# Mutating a nanobody against a periplasmic lipoprotein

An aspartate sits on a strand of the target, a periplasmic lipoprotein, bringing a negative charge to a site rich in aliphatic and aromatic side chains. The binder facing it is a 117-residue nanobody. All structures and outcomes described here are computed predictions, and none has been measured.

Target sequence: MLNFKSLVLSASALLLLSGCANQNQQMQREAVMERNQAFSVDKVNFVDDMDVLVSDIKLFSENGFLKVMVEFMNADDGKKRDFVYQIEWYDANGQLKESTSWRPKSVIGNQKVKIMEAATMPSIVDYKLIISTKK

Starting nanobody: QVQLQESGGGLVQAGGSLRLSCAASGSISSISPVGWYRQAPGKQRELVAVILLDITNYADSVKGRFTISRDNAKNTVYLQMDSLRPEDTAVYYCNARFGFNLGESYWGQGTQVTVSS

Predicted starting complex, target first:
């Protein structure tokens, strides 16, 4: 009798914990997707469908050169995601001046990863982040 | 979503100074480049200056005479114009957003600068 009640409570606690973790993960994904949509209108281009999100972008100036930090998020707790990214660097007239090579990156389930890229010309005042599952 | 209002234009004699302001009615964060452009009658709009963070770039025709700056607390970008010349006469526009679709960026309504000989 006590073992059955204990087993029932344990199963219920496991289900609740699993459900709460899934809802929290989904809410985080939805918040990140809302920020991604704002970034994607201007600066972020996902070439194909993927489950990797951009959770933050920060800009820095170092010695008169633009640096971009990007935080990627894998909101799926089951599978590592592999992708490539590229930064395009633009001058004040909107002309593409330089691009990075395609850079591989991986983010494990339910984790984030940061990258940092720096422009090589002081004329750079804008960027575009391009993300793809293929090179 | 971001509305821009230029101010500070007017009539000034050659060699004089003006300070233009671009006030935004929404957040213009330091991660969005802001540029000043000008258009003289019958000419295409041309870049004058751009600021992103503390990174600044100027058209050759205004280097050393014009200074762009940003006050994030006031959500305002300034263009200090010194040693003005008659060829600086134009409508000056600010633009709060650059990228691969500059023509679709946010533009202000413009402020007239007239420099007399």
């Amino acid at each position: 009798m006590l073992n059955f009640k204990s087993l029932v409570l344990s199963a219920s606690a496991l289900l609740l914990l699993s459900g709460c973790a899934n809802q929290n993960q989904q809410m985080q994904r939805e918040a990140v997707m809302e920020r991604n949509q704002a970034f994607s209108v201007d600066k972020v281009n996902f070439v194909d469908d993927m489950d990797v999100l951009v959770s933050d972008i920060k800009l820095f100036s170092e010695n008169g050169f633009l640096k971009v930090m990007v935080e990627f998020m894998n909101a799926d707790d089951g599978k590592k995601r592999d992708f490539v990214y590229q930064i395009e660097w633009y001058d004040a007239n909107g002309q593409l001046k330089e691009s990075t090579s395609w850079r591989p990156k991986s983010v494990i389930g339910n984790q984030k990863v940061k990258i940092m890229e720096a422009a090589t010309m002081p004329s750079i005042v804008d960027y575009k982040l391009i993300i793809s599952t293929k090179k | 979503q971001v509305q821009l209002q230029e101010s500070g234009g007017g009539l000034v004699q050659a060699g004089g100074s003006l300070r233009l302001s671009c006030a935004a009615s929404g957040s213009i964060s330091s991660i969005s480049p802001v540029g000043w452009y000008r258009q003289a009658p019958g000419k295409q709009r041309e870049l004058v200056a751009v600021i992103l963070l503390d990174i600044t770039n100027y058209a050759d025709s205004v280097k050393g005479r014009f200074t762009i700056s940003r006050d994030n607390a006031k959500n305002t970008v300034y263009l200090q114009m010194d040693s003005l010349r008659p060829e600086d006469t134009a409508v000056y526009y600010c633009n709060a957003r650059f990228g691969f679709n500059l023509g679709e960026s946010y533009w202000g309504q413009g402020t007239q600068v007239t420099v007399s000989s």

Numbering is sequential along each chain and follows no antibody scheme. In the starting model, the binder's CDR2 lays Val50, Leu52, Leu53 and Ile55 across a patch that includes target Leu59, Leu66, Ala92 and Val125. Binder Pro33 in CDR1 and Phe98 in CDR3 rest against the aspartate, target Asp126. Each candidate is made from, and compared with, the best design so far, called the reference.

## 1. Pro33→Ala and Leu53→Gly

With Pro33→Ala and Leu53→Gly, the candidate underperforms the starting design in silico by a wide margin. In the reference, binder Pro33 meets target Asp126, while binder Leu53 covers target Leu59, Phe60 and Ser61. The candidate has no reliable placement on the target. Both mutations remove nonpolar surface and loosen the backbone, so either could be responsible.

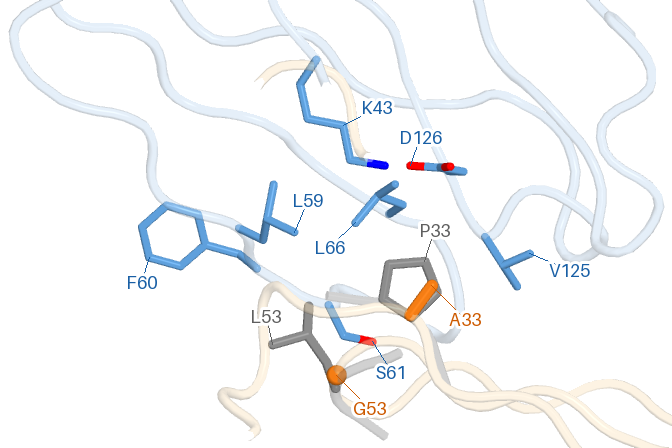
Leu53→Gly and Pro33→Ala laid onto the reference pose, with old side chains gray, new ones orange, and target residues including Leu59, Phe60 and Asp126 blue. Each close-up shows one of several predicted models, with close polar atoms joined by dashes; the discussion ignores those that don't recur across predictions.

## 2. Pro33→Tyr and Leu53→Pro

Pairing Pro33→Tyr with Leu53→Pro underperforms heavily. The original residues touch target Asp126 and the Leu59–Ser61 stretch, respectively, but the new complex is too uncertain to show what their replacements do. Tyrosine may be too bulky for proline's place, and a new proline may distort CDR2.

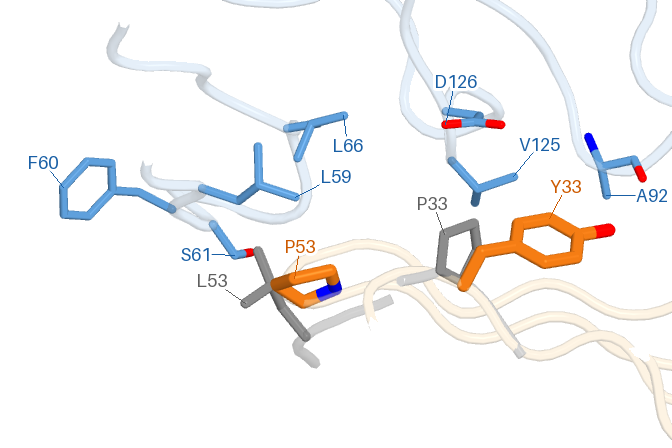
Leu53→Pro and Pro33→Tyr laid onto the reference pose, near target Leu59, Phe60, Val125 and Asp126.

## 3. Pro33→Val and Arg97→Val

The candidate carrying Pro33→Val and Arg97→Val greatly underperforms. Binder Arg97, in CDR3, forms a salt bridge with target Asp42 in the reference, which valine cannot do. The proline ring against target Asp126 disappears at the same time. No dependable pose emerges, and the two effects cannot be separated.

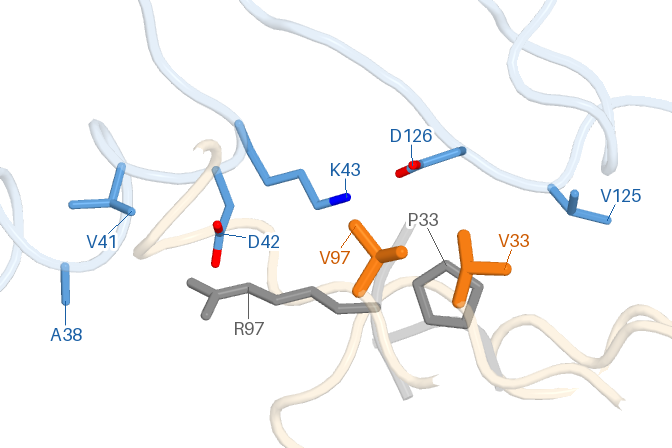
Pro33→Val and Arg97→Val laid onto the reference pose, with target Asp42, Lys43 and Asp126.

## 4. Asp54→Gln and Phe98→Asn

Together, Asp54→Gln and Phe98→Asn underperform severely in silico. In the reference, binder Asp54 hydrogen-bonds to target Ser61, while binder Phe98 lies against target Asp126 and bonds through its backbone to target Lys43. The candidate's position is unresolved. The longer glutamine may misplace a hydrogen bond, or asparagine may fail to fill the space of the ring.

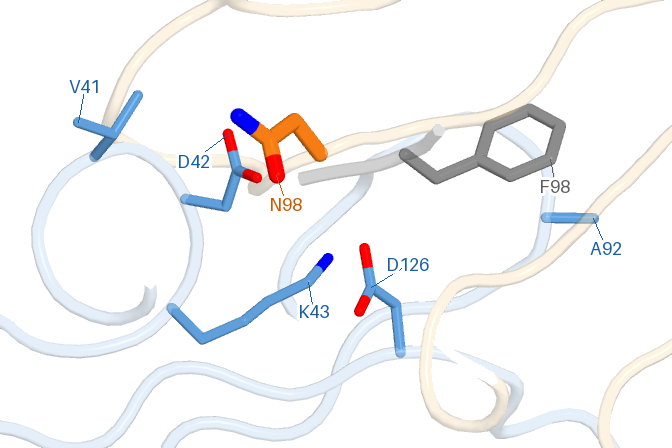
Phe98→Asn laid onto the reference pose, beside target Asp42, Lys43 and Asp126.

## 5. Val50→Gln and Leu53→His

Introducing Val50→Gln and Leu53→His makes the design underperform by a large margin. Binder Val50 ordinarily contacts target Ala92 and Val125, and binder Leu53 reaches target Leu59 and Phe60. The new residues cannot be placed with assurance. Both bring polar groups to nonpolar surface, which plausibly costs hydration without supplying hydrogen bonds in return.

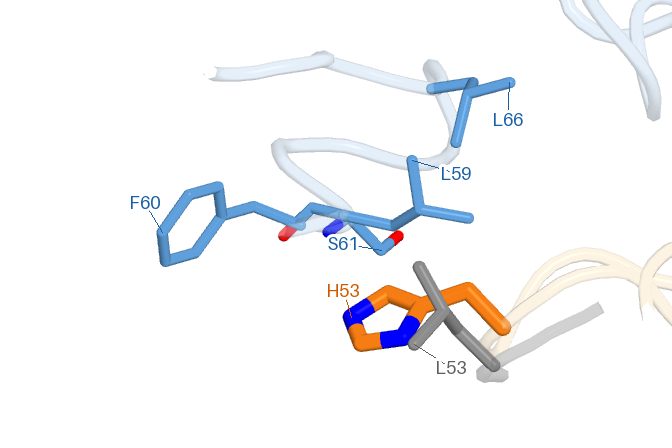
Leu53→His laid onto the reference pose, with target Leu59, Phe60, Ser61 and Leu66.

## 6. Val50→Tyr

On its own, Val50→Tyr greatly underperforms. The fit of the binder's valine against target Ala92 and Val125 gives way to a complex with no trustworthy arrangement. Here the loss belongs to a single position, and a likely reading is that the space suits a compact nonpolar group better than a large, hydroxyl-tipped ring.

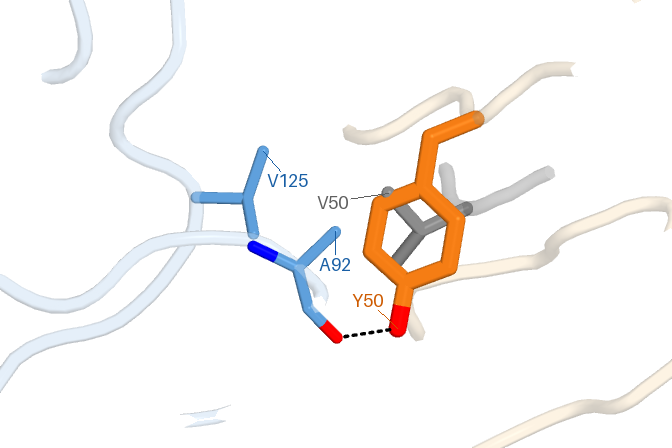
Val50→Tyr beside target Ala92 and Val125.

## 7. Phe100→Leu and Leu102→Tyr

The CDR3 mutations Phe100→Leu and Leu102→Tyr underperform the reference. Binder Phe100 lies against target Asp42 and Lys128, whereas leucine only grazes target Val41 and Asp42. Binder Leu102 has no consistent partner, and its tyrosine replacement merely brushes target Asp42. Binder Arg97 also loses its salt bridge. Thinner CDR3 contact may account for the decline, though neither mutation is isolated.

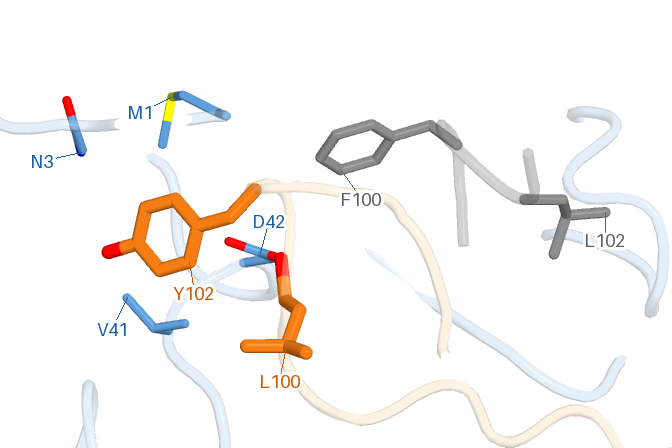
Phe100→Leu and Leu102→Tyr near target Val41 and Asp42, with the old binder laid onto the new pose.

## 8. Ile55→Leu

Ile55→Leu underperforms in silico. This CDR2 isoleucine sits against target Ser61 and Leu66, but with leucine the model offers no firm placement. The two side chains are isomers, so shape is the probable cause: moving the branch away from the backbone may alter the fit or the loop's conformation.

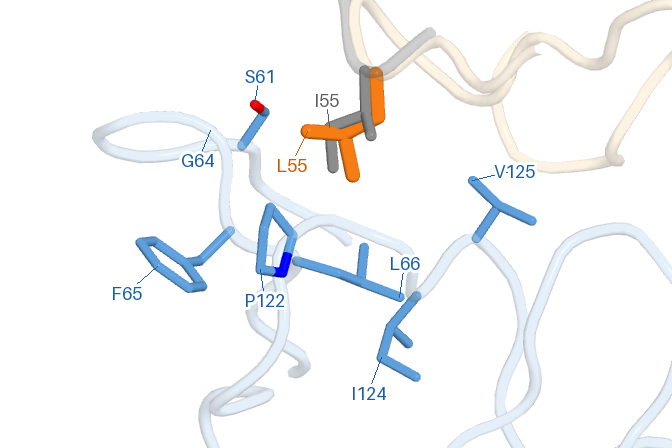
Ile55→Leu among target Ser61, Gly64, Phe65 and Leu66.

## 9. Leu52→Phe and Gly99→Ser

Combining Leu52→Phe with Gly99→Ser yields a candidate that underperforms sharply. Binder Leu52 nestles among target Leu59, Leu66 and Val125, while binder Gly99 in CDR3 skims target Asp126. The new contacts cannot be read reliably. A rigid ring could crowd the hydrophobic cluster, although serine might also restrict CDR3.

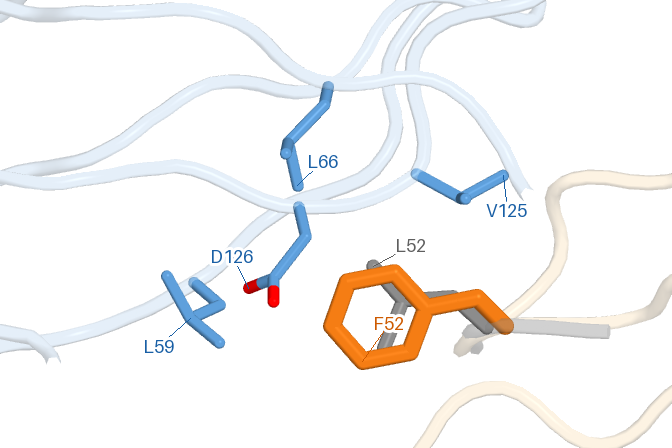
Leu52→Phe with target Leu59, Leu66, Val125 and Asp126.

## 10. Leu53→Thr and Gly99→Glu

With Leu53→Thr and Gly99→Glu, the design underperforms by a wide margin, and no credible pose is found. Threonine puts a hydroxyl where the binder's leucine meets target Leu59 and Phe60. Glutamate adds negative charge where the glycine lightly touches target Asp126. Either mismatch could explain the result.

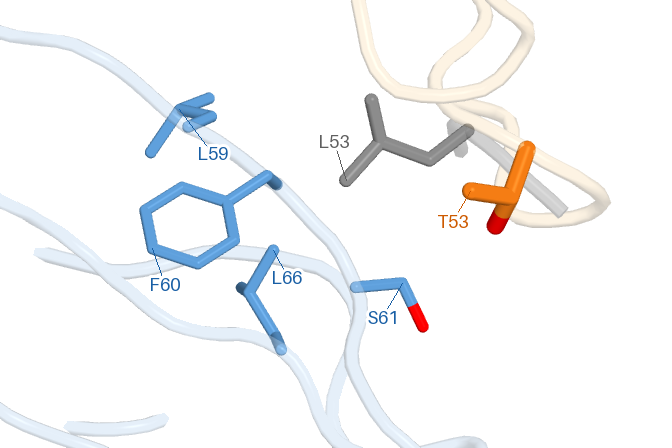
Leu53→Thr beside target Leu59, Phe60, Ser61 and Leu66.

## 11. Leu53→Val

Leu53→Val outperforms the starting design in silico and becomes the reference. Where leucine spans target Leu59, Phe60 and Ser61, valine holds only Leu59 in this model. The gains lie elsewhere: binder Ile31 in CDR1 now touches target Ile57 and makes a backbone hydrogen bond to target Tyr127, and binder Ile55 reaches target Gly64.

A shorter side chain that stays nonpolar may let the neighbouring residues settle closer. The salt bridge from binder Arg97 to target Asp42 is lost, which suggests that it is dispensable in this arrangement.

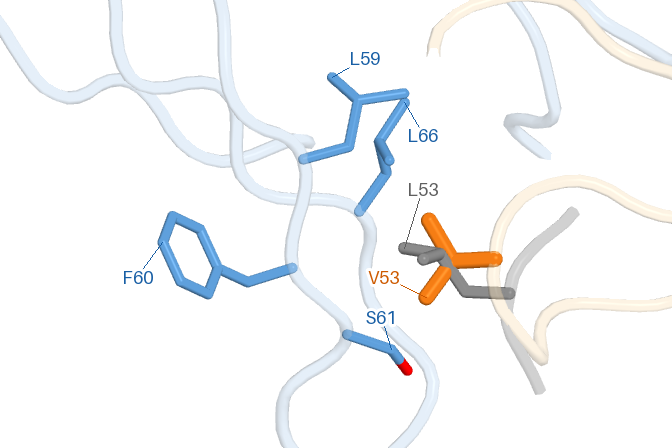
Leu53→Val beside target Leu59, Phe60, Ser61 and Leu66.

## 12. Leu52→Gln and Asp54→Tyr

Adding Leu52→Gln and Asp54→Tyr gives a candidate that greatly underperforms the new reference. Its placement is too uncertain to assign contacts. Glutamine brings an amide to the position facing target Leu59, Leu66 and Val125, and tyrosine replaces the small hydrogen-bond partner of target Ser61. Either change may disrupt CDR2's fit.

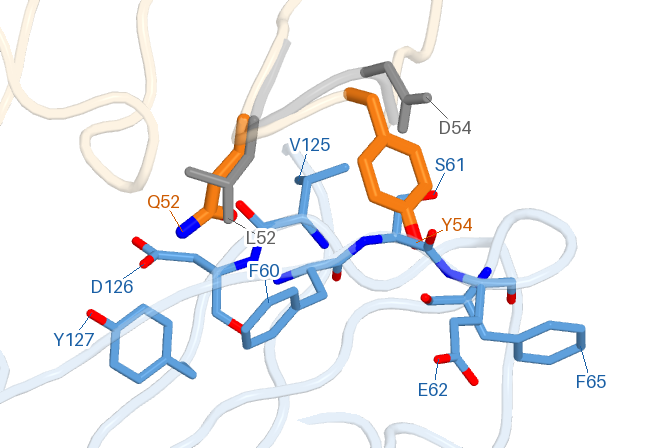
Leu52→Gln and Asp54→Tyr laid onto the reference pose, near target Ser61, Val125 and Tyr127.

## 13. Leu52→Arg

As a lone mutation, Leu52→Arg underperforms heavily. The leucine's seat among target Leu59, Leu66 and Val125 gives way to an undetermined pose. Burying a long, charged side chain there is probably costly. The paired phenylalanine and glutamine mutations are also consistent with a need for a medium-sized aliphatic residue.

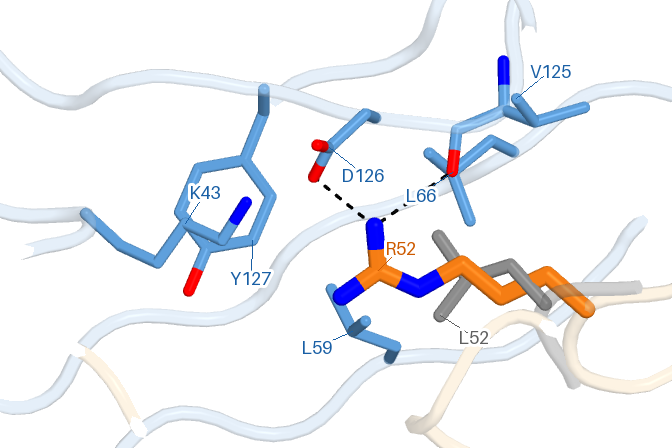
Leu52→Arg with target Leu59, Leu66, Val125 and Asp126.

## 14. Pro33→Thr

The Pro33→Thr candidate underperforms by a large margin in silico. Proline's contact with target Asp126 is exchanged for a hydrogen bond to the backbone of target Val125, and the pose shifts. Binder Arg97 gains a salt bridge to target Asp126, while binder Ile31 loses its backbone bond to target Tyr127. The new polar contacts apparently do not compensate for the displaced arrangement.

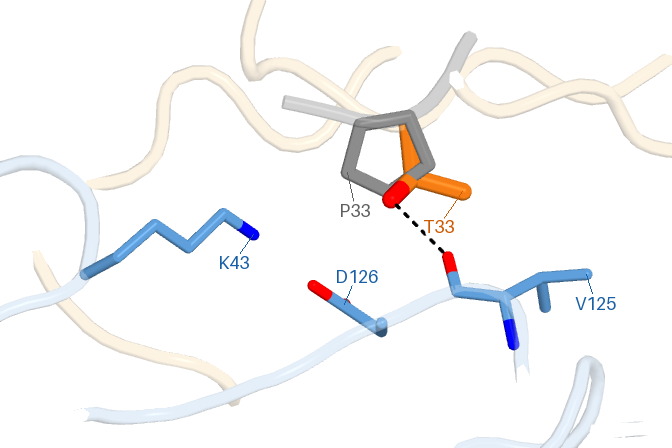
Pro33→Thr near target Lys43, Val125 and Asp126.

## 15. Gly99→Asn and Phe100→Arg

Together, Gly99→Asn and Phe100→Arg outperform the reference, and both are carried forward with Val53. Beforehand, binder Gly99 brushes target Asp42, Lys43 and Asp126, and binder Phe100 lies against target Tyr90, Gly94, Asp126 and Lys128. Afterwards, the asparagine has no persistent partner and the arginine keeps only target Tyr90.

These contacts do not explain the gain. A positive charge might suit the vicinity of target Asp126, but no salt bridge from the new arginine appears, and neither mutation can be credited alone.

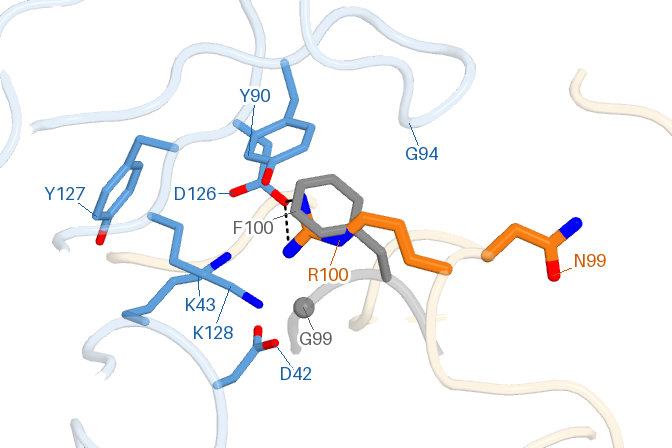
Phe100→Arg and Gly99→Asn with target Asp42, Tyr90, Asp126 and Lys128.

## 16. Pro33→Gly

Against the updated reference, Pro33→Gly underperforms severely. Glycine removes the ring that rests on target Asp126, and the binder has no dependable placement. Smaller, larger and polar replacements have all fared poorly here, though only threonine and glycine are isolated. Proline's backbone constraint may be what holds CDR1 in shape.

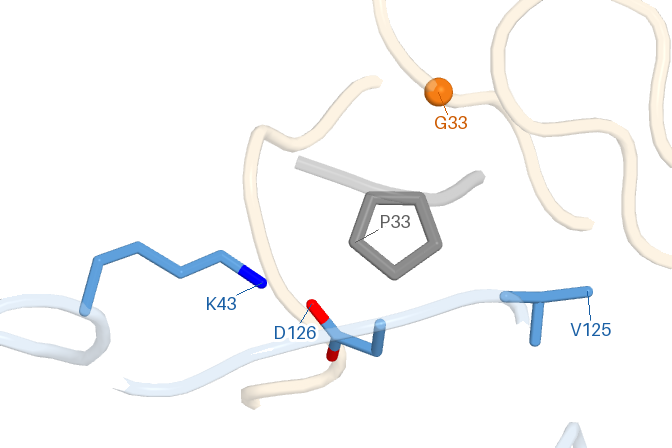
Pro33→Gly near target Lys43, Val125 and Asp126.

## 17. Ile31→Ser

Ile31→Ser greatly underperforms in silico. The binder's isoleucine contacts target Phe39, Ile57 and Leu59, and its backbone bonds to target Tyr127. Serine retains only the Leu59 contact, and binder Leu52 also loses touch with target Tyr127. Since serine has the same backbone groups, the hydrophobic side chain probably helps hold them in position.

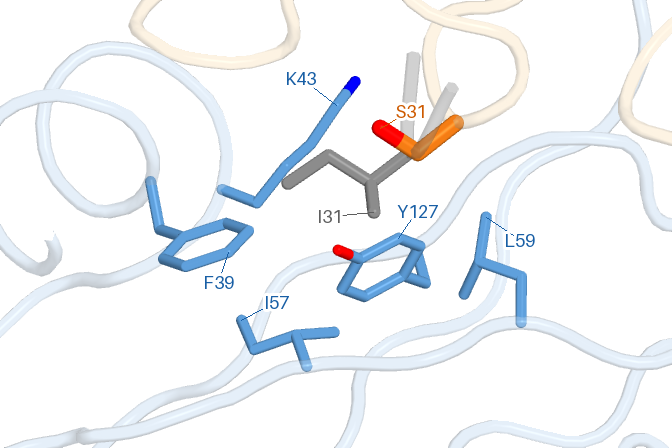
Ile31→Ser among target Phe39, Ile57, Leu59 and Tyr127.

## The final design

The best design is candidate 15, carrying Leu53→Val, Gly99→Asn and Phe100→Arg. It far outperforms the starting nanobody in silico, and its interface is predicted with moderate confidence.

Final nanobody: QVQLQESGGGLVQAGGSLRLSCAASGSISSISPVGWYRQAPGKQRELVAVILVDITNYADSVKGRFTISRDNAKNTVYLQMDSLRPEDTAVYYCNARFNRNLGESYWGQGTQVTVSS

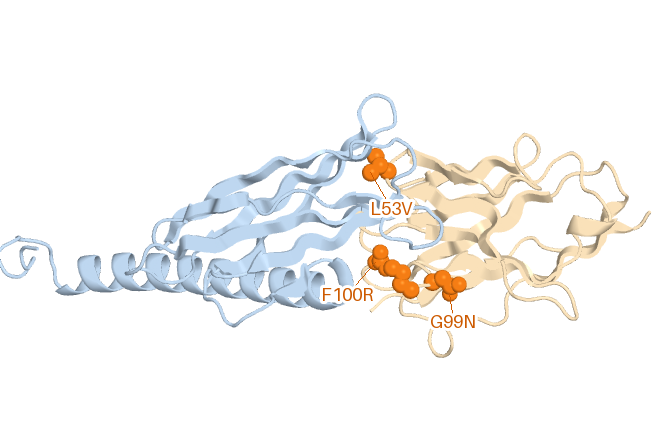
The whole final complex, with the target pale blue, the binder pale orange, and side chains that differ from the start as orange spheres.

## What the predictions favor

The predictions favor an aliphatic surface, built from CDR1 and CDR2, over the target's hydrophobic patch. Binder Ile31 covers target Phe39, Ile57 and Leu59 while bonding through its backbone to target Tyr127. Binder Leu52 fits among target Leu59, Leu66, Val125 and Tyr127. Proline is the preferred residue at binder position 33, against target Asp126.

Around these, the models prefer nonpolar side chains that branch close to the backbone: binder Val50 on target Ala92 and Val125, binder Val53 on target Leu59 and Phe60, and binder Ile55 on target Ser61, Gly64 and Leu66. Binder Asp54 keeps its hydrogen bond to target Ser61, though its contribution is never isolated. Binder Leu47 and Asn57 touch target Ala92 and remain untested. In CDR3, Asn99 and Arg100 are favored as a pair, with the arginine against target Tyr90.

The single mutations argue against a small polar residue at binder position 31, loss of the proline at 33, a bulky ring at 50, arginine at 52 and leucine at 55. Paired mutations suggest, less firmly, keeping polar groups away from positions 50, 52 and 53. For predicted binding at this site, preserving the hydrophobic fit appears to matter more than adding a salt bridge.